# A minibinder against bacterial Immunity protein 26

The binder covers a surface of Immunity protein 26, a bacterial protein, made up of loops, short stretches of strand and helical flanks. Aromatic and aliphatic side chains lie exposed there, with charged residues scattered among them.

Target sequence: MKRQRITEGAILEINIENEYFIYAQVLLKGLGYAFFDYKSKDKIKKLNDLLECKVLFIIAVYDDVVTKGVWKKIGKLPIRHDLLIQPMKFIQDPYDFNKCELYDPNTGEVTPATKGECTNLERAAVWEANHVEDRIKDYYLGRPNVWVERLKLK

Starting binder, 66 residues: MDAQLFIRRLKSGRLLYIVRFEGEPKPKIFRTIDEARAFAAANPDRVELTPLEPLPSGSEEAEAEQ

Folding the sequences together gives this model.
């Protein structure tokens, strides 16, 4: 089986416990993945349906999720205008919770920030595929996800 | 678990995977996520591989690039 290449705009099909499928898109420069609020027991037939979906979250995932075929590349879509620039992430010092920074996933820049500026942001982290799948499963079950809880602003 | 795990981005853009054990003077440093995964698997009582965060600016590990 050939390895999959990481391609901007690629659509990834993610099988959740053989119960349903969800979909993600590789963003510009391969610098992150958007996960769509689309859940179906059947494989998607019209990729364009994803263009109208809300985005659940945008995070970094280790590249081997694609290159080793953990998530199946099934096609490609243009990246929506609202996904061309990823939102800021926060970094918080593990010893001084008031020492915070903003991380720009688009540029890699880090700038000092107050805790207040971090309140509604995702923590900067690189995720494993199985942790992402657990996060998605917990979302659709309406329950907290252990990794999301651990990564909240302290 | 008595380890803290971090990612450090080098000036080249490459990532290092840093494991710091409580009470030990030197961290373990890996150049690939597969090495960090293998180390965690070999040390299940000490290391849990979680979503990994970037090191804060000014940390000693961030400055140990050389």
């Amino acid at each position: 089986m050939k390895r999959q290449r990481i391609t901007e705009g690629a659509i990834l099909e993610i099988n959740i416990e053989n119960e349903y499928f969800i979909y993600a898109q590789v963003l510009l420069k391969g610098l992150g993945y958007a996960f769509f609020d689309y859940k179906s027991k059947d494989k998607i037939k019209k990729l364009n349906d994803l263009l109208e979906c809300k985005v659940l979250f945008i995070i970094a995932v280790y590249d081997d999720v694609v290159t080793k075929g953990v998530w199946k590349k099934i096609g490609k879509l243009p990246i929506r205008h609202d996904l061309l620039i990823q939102p800021m992430k926060f970094i918080q010092d593990p010893y001084d919770f008031n020492k915070c920074e903003l991380y720009d996933p688009n540029t890699g820049e880090v700038t000092p920030a107050t805790k207040g500026e971090c309140t509604n942001l995702e923590r900067a982290a690189v995720w494993e595929a199985n942790h992402v799948e657990d996060r998605i499963k917990d979302y659709y079950l309406g329950r907290p996800n252990v990794w999301v809880e651990r990564l909240k602003l302290k | 678990m008595d380890a803290q795990l971090f990612i450090r981005r080098l000036k080249s853009g490459r990532l290092l995977y840093i494991v710091r054990f409580e009470g030990e003077p030197k961290p373990k440093i890996f150049r690939t996520i597969d090495e960090a995964r293998a180390f965690a698997a070999a040390n299940p009582d000490r290391v849990e591989l979680t979503p990994l965060e970037p090191l804060p600016s000014g940390s000693e590990e961030a400055e140990a690039e050389q």

The binder meets this surface with its first two strands, its first helix and a long loop toward the C-terminus. Every structure and every effect on binding described here is computed, not measured. Each design substitutes binder residues in the baseline, the best design up to that point, and is compared with it.

## 1. Threonine 50 to tryptophan

Changing threonine 50 to tryptophan is predicted to impair binding. The binder's Thr50, in the long loop, rests against target Trp147, whereas the variant cannot be placed reliably on the target. An indole may simply be too bulky here.

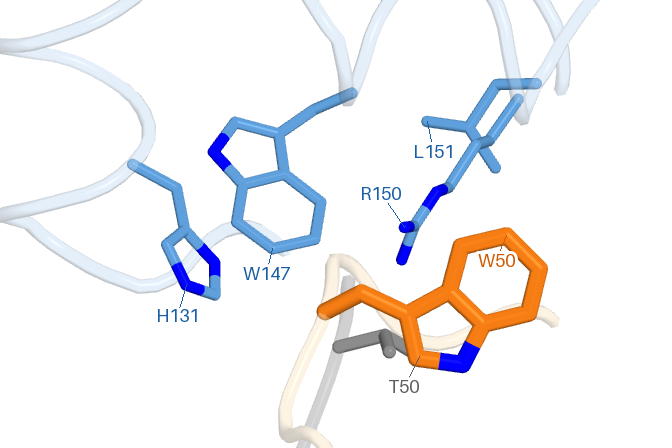
Threonine 50 to tryptophan, with the old side chain gray, the new one orange and target His131, Trp147, Arg150 and Leu151 blue. Throughout, dashed lines are the polar contacts of just the one model drawn; some don't hold up in repeat predictions, and the text doesn't count them.

## 2. Isoleucine 33 to aspartate

Isoleucine 33 to aspartate gives a predicted loss. From the first helix, the isoleucine lies against target Tyr62; with aspartate, the binding mode becomes uncertain. A carboxylate prefers water and is probably a poor partner for that ring.

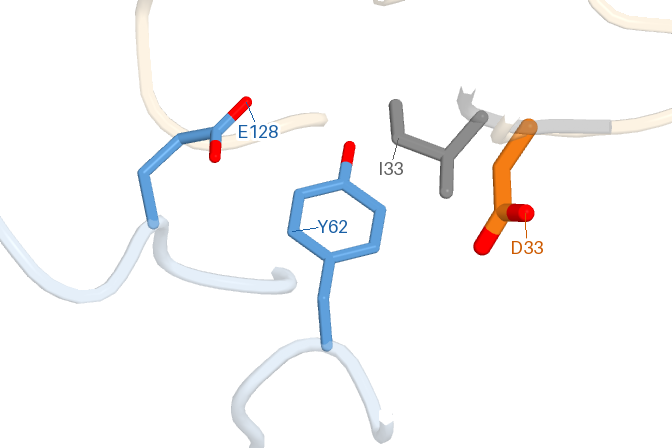
Isoleucine 33 to aspartate, with target Tyr62 and Glu128.

## 3. Proline 51 to methionine

With proline 51 changed to methionine, predicted affinity decreases sharply. This loop proline nestles among target Trp127, His131, Trp147 and Leu151, and without it no dependable complex emerges. Methionine is also hydrophobic, so the ring's shape or backbone restraint likely matters.

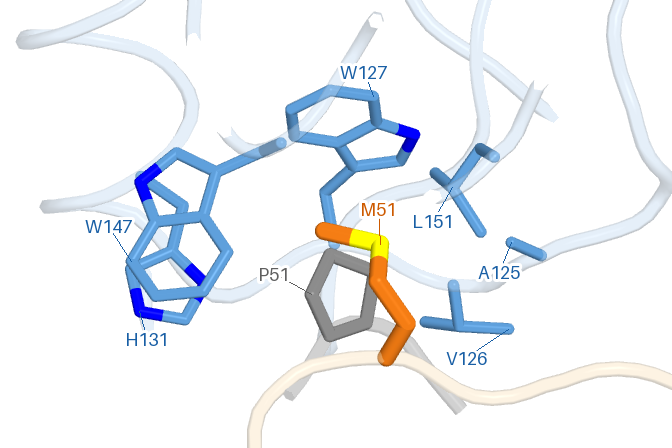
Proline 51 to methionine, with target Ala125, Val126, Trp127, His131, Trp147 and Leu151.

## 4. Arginine 20 to lysine

Arginine 20 to lysine, in the second strand, is computed to be favorable. The arginine only grazes target Tyr95, the lysine makes no persistent contact, and the binder's Gln4 loses its hydrogen bond to that tyrosine. These contacts do not explain the gain. Lys20 joins the baseline.

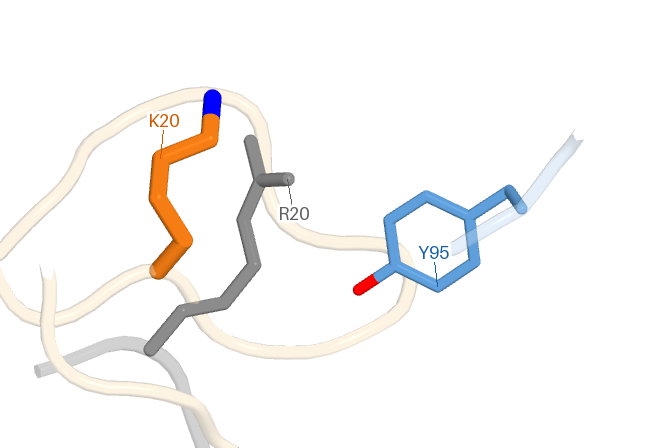
Arginine 20 to lysine, with target Tyr95.

## 5. Proline 56 to alanine

Proline 56 to alanine brings a large predicted loss. The loop proline sits against target Ile91 and Asp93, while alanine merely brushes target Glu101. A new hydrogen bond from the binder's Arg9 to target Tyr103 apparently cannot make up for the lost packing and a more flexible loop.

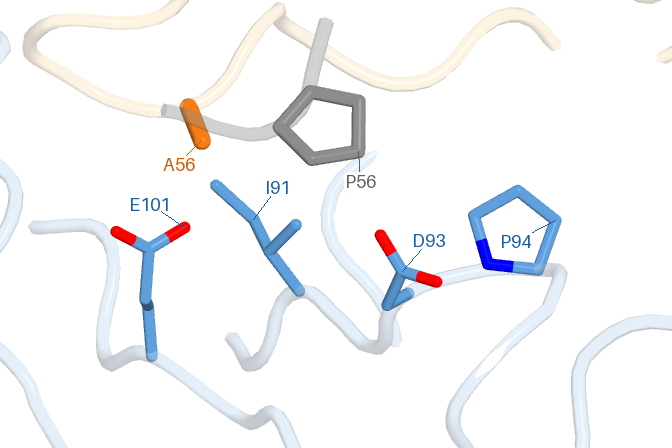
Proline 56 to alanine, with target Ile91, Asp93, Pro94 and Glu101.

## 6. Glutamate 48 to leucine

The design changing glutamate 48 to leucine is expected to be a weaker binder. The loop glutamate leans on target Trp147 and forms a salt bridge with target Arg150. Leucine only skims these residues and target Leu151, and the binder shifts position. Losing the charge pair is a plausible cause.

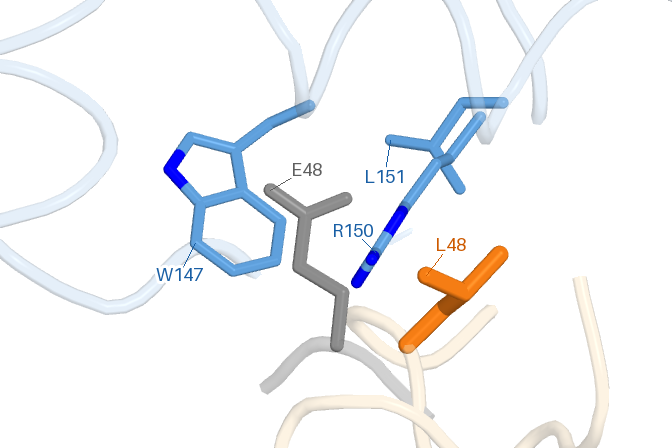
Glutamate 48 to leucine, with the old binder laid onto the new pose, and target Trp147, Arg150 and Leu151.

## 7. Glutamate 22 to methionine, glutamate 48 to lysine, proline 54 to threonine

Together, glutamate 22 to methionine, glutamate 48 to lysine and proline 54 to threonine are computed to be unfavorable. All lie in loops. Position 22 makes no lasting contact either way, and Lys48 gives up target Trp147 and Arg150. Thr54 keeps the proline's packing on target Ile91 and exchanges packing on target Ala124 for a backbone hydrogen bond to it. The charge reversal at 48 is a suspect, but the effects cannot be separated.

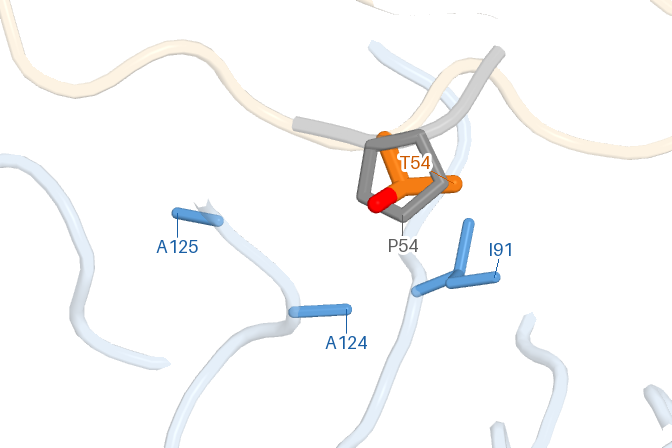
Proline 54 to threonine, with target Ile91, Ala124 and Ala125.

## 8. Glutamate 22 to arginine

Glutamate 22 to arginine is predicted to impair binding severely. Neither side chain holds a contact with the target, although the binder's Leu49 loses its packing against target Glu128. Any effect is presumably indirect, perhaps through the binder's own fold or net charge.

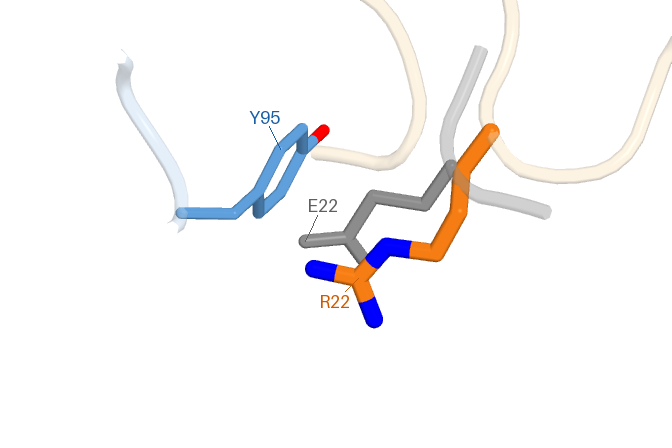
Glutamate 22 to arginine, with target Tyr95.

## 9. Glutamine 4 to glutamate

For glutamine 4 to glutamate, in the first strand, predicted affinity decreases. The glutamine is at the fringe of target Pro94, and glutamate touches Pro94 and Tyr95 only lightly. Such slight contacts leave the cause unclear, though an unpaired charge could be costly.

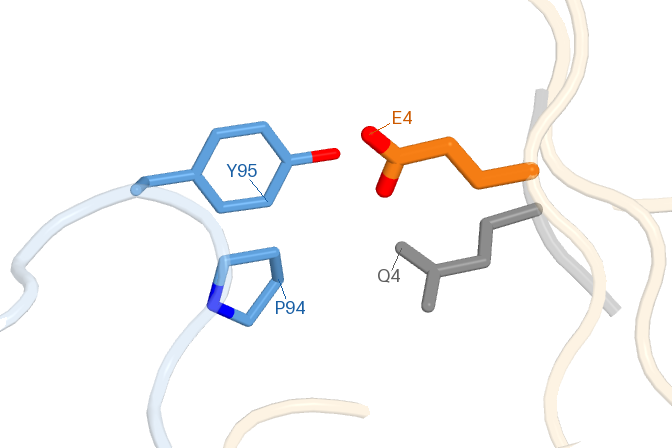
Glutamine 4 to glutamate, with target Pro94 and Tyr95.

## 10. Serine 57 to lysine

Serine 57 to lysine is computed to be strongly unfavorable. This loop serine hydrogen-bonds to target Glu101 through both backbone and side chain. Lysine forms no salt bridge in exchange, only glancing contacts with target Lys99, Glu101 and Val110. Short-range hydrogen-bond geometry seems to count for more than complementary charge.

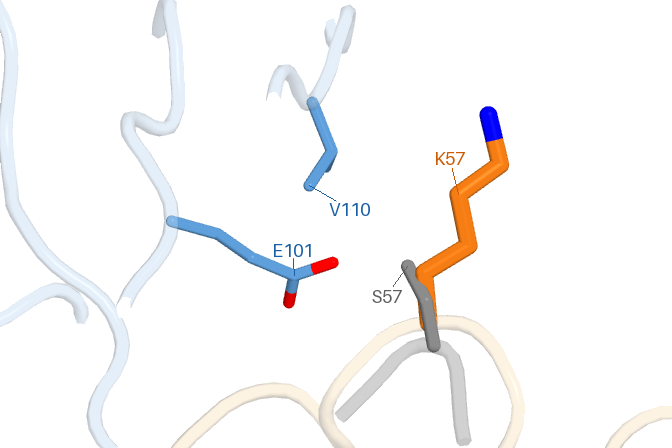
Serine 57 to lysine, with target Glu101 and Val110.

## 11. Glutamate 22 to leucine

Changing glutamate 22 to leucine produces a large predicted loss. The glutamate has no stable partner on the target, yet the variant has no well-defined binding mode. Since neutral leucine fares poorly too, arginine's positive charge cannot be the whole story here. The contacts offer no explanation.

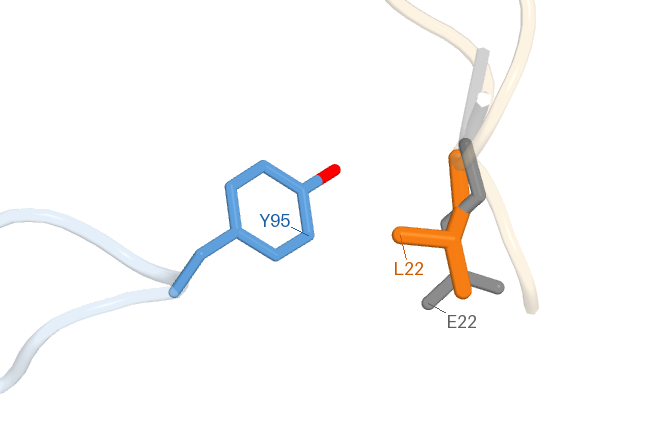
Glutamate 22 to leucine, with the variant laid onto the earlier pose, and target Tyr95.

## 12. Tyrosine 17 to glycine, glutamate 22 to lysine, aspartate 34 to serine

Combining tyrosine 17 to glycine, glutamate 22 to lysine and aspartate 34 to serine gives what is expected to be a much weaker binder. In the baseline, Tyr17 on the second strand grazes target Tyr62, and the helical Asp34 pairs with target Lys68 while lying near the like-charged target Asp64. The variant's placement is unreliable. Glycine could destabilize the strand, serine cannot form the salt bridge, and Glu22 is gone again, so no single cause can be assigned.

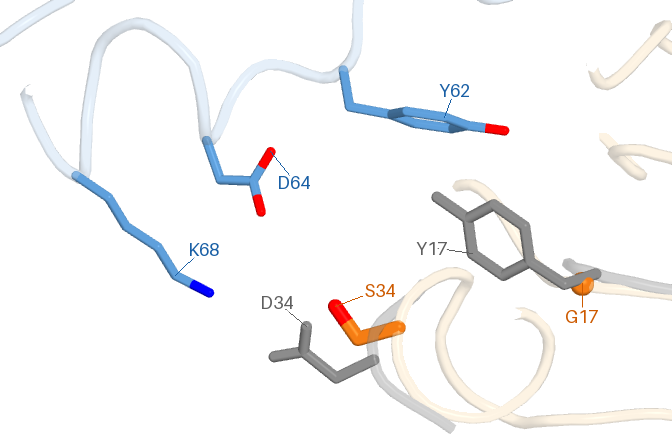
Aspartate 34 to serine and tyrosine 17 to glycine, with the variant laid onto the earlier pose, and target Tyr62, Asp64 and Lys68.

## 13. Isoleucine 33 to alanine, threonine 50 to proline, proline 54 to phenylalanine

Isoleucine 33 to alanine, threonine 50 to proline and proline 54 to phenylalanine together yield a large predicted gain. Ala33 still meets target Tyr62, and Pro50 still meets target Trp147. Phe54 extends the proline's packing on target Ile91 and Ala124 to Tyr103, Ala125 and Val126, and its backbone hydrogen-bonds to Ala124. Elsewhere, the binder's Arg9 gains contact with target Gly108, while Leu49 loses its packing on target Glu128.

The phenyl ring plausibly fills a hydrophobic patch, and Pro50 may stiffen the loop, but neither is tested alone. All three substitutions enter the baseline.

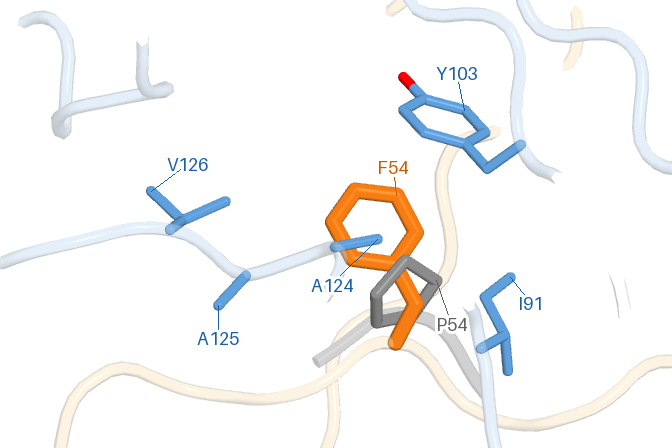
Proline 54 to phenylalanine, with target Ile91, Tyr103, Ala124, Ala125 and Val126.

## 14. Alanine 33 to isoleucine

Alanine 33 to isoleucine, a return to the starting residue, is predicted to improve binding. Both side chains contact target Tyr62, but the larger one probably covers the ring better. The previous gain therefore appears to come from the two loop substitutions, despite the alanine. Ile33 is carried forward.

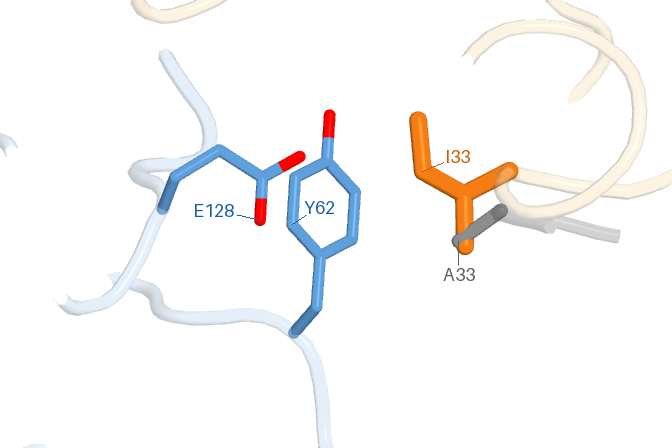
Alanine 33 to isoleucine, with target Tyr62 and Glu128.

## 15. Leucine 49 to lysine

Leucine 49 to lysine results in a predicted loss. The loop leucine lightly touches target Glu128 and His131; lysine brushes His131 and Trp147 without pairing with the glutamate. The binder's Gln4 and Pro50 gain contacts with target Arg150, and its Arg37 with target Tyr62. However, its Ile7, Arg9 and Tyr17 lose their packing on target Val126, Tyr103 and Tyr62, respectively. The cost may lie in this wider rearrangement.

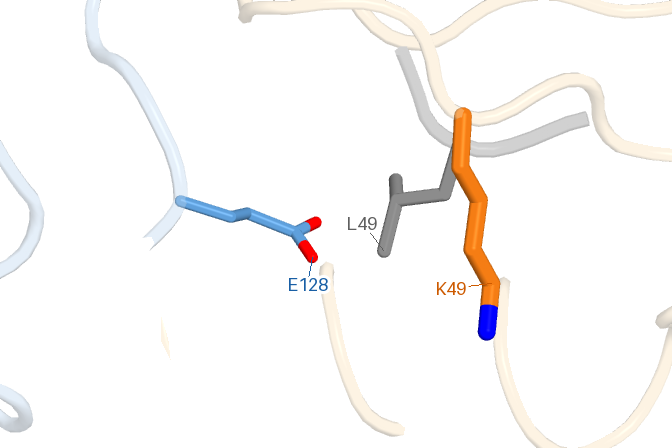
Leucine 49 to lysine, with target Glu128.

## 16. Proline 51 to alanine

With proline 51 changed to alanine, predicted affinity decreases steeply. The proline's fit among target Trp127, His131, Trp147 and Leu151 gives way to an uncertain binding mode. A smaller side chain thus fares poorly, as the longer methionine does, which points to the proline ring itself.

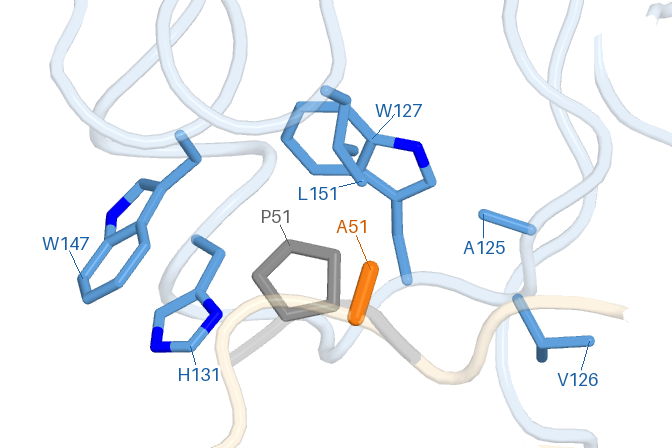
Proline 51 to alanine, with target Ala125, Val126, Trp127, His131, Trp147 and Leu151.

## What this target wants from a binder

The best design is design 14, which differs from the start by Lys20, Pro50 and Phe54. It is expected to be a much stronger binder, and its interface is modelled with confidence.

Final sequence: MDAQLFIRRLKSGRLLYIVKFEGEPKPKIFRTIDEARAFAAANPDRVELPPLEFLPSGSEEAEAEQ

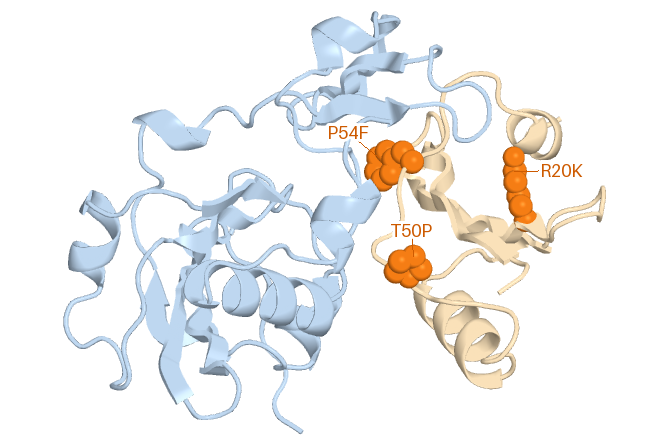
The final complex, with the target pale blue, the binder pale orange and side chains that differ from the start as orange spheres.

The predictions favor a proline-rich loop spread across the target's hydrophobic patches. Pro51 fits the cluster around target Trp127 and Trp147, and Pro56 covers target Ile91 and Asp93. Pro50 against target Trp147 and Phe54 between target Ile91, Tyr103 and Val126 are favored as a pair. Outside the loop, target Tyr62 is best served by isoleucine at 33, and lysine is preferred to arginine at 20, where it finally rests against target Tyr95.

Polar contacts frame this packing, with acidic Glu48 facing target Arg150 and the small, hydrogen-bonding Ser57 facing target Glu101. The final model also has backbone hydrogen bonds from binder Leu52 and Phe54 to target Val126 and Ala124. Salt bridges link binder Arg37 to target Asp64 and Glu128, and binder Glu53 to target Arg123, though neither binder residue is varied.

The predictions argue against replacing Pro51 or Pro56, against tryptophan at 50, and against introducing aspartate at 33, glutamate at 4 or lysine at 49 or 57. They also favor keeping Glu22: although it makes no steady contact with the target, every design that replaces it is computed to bind less well.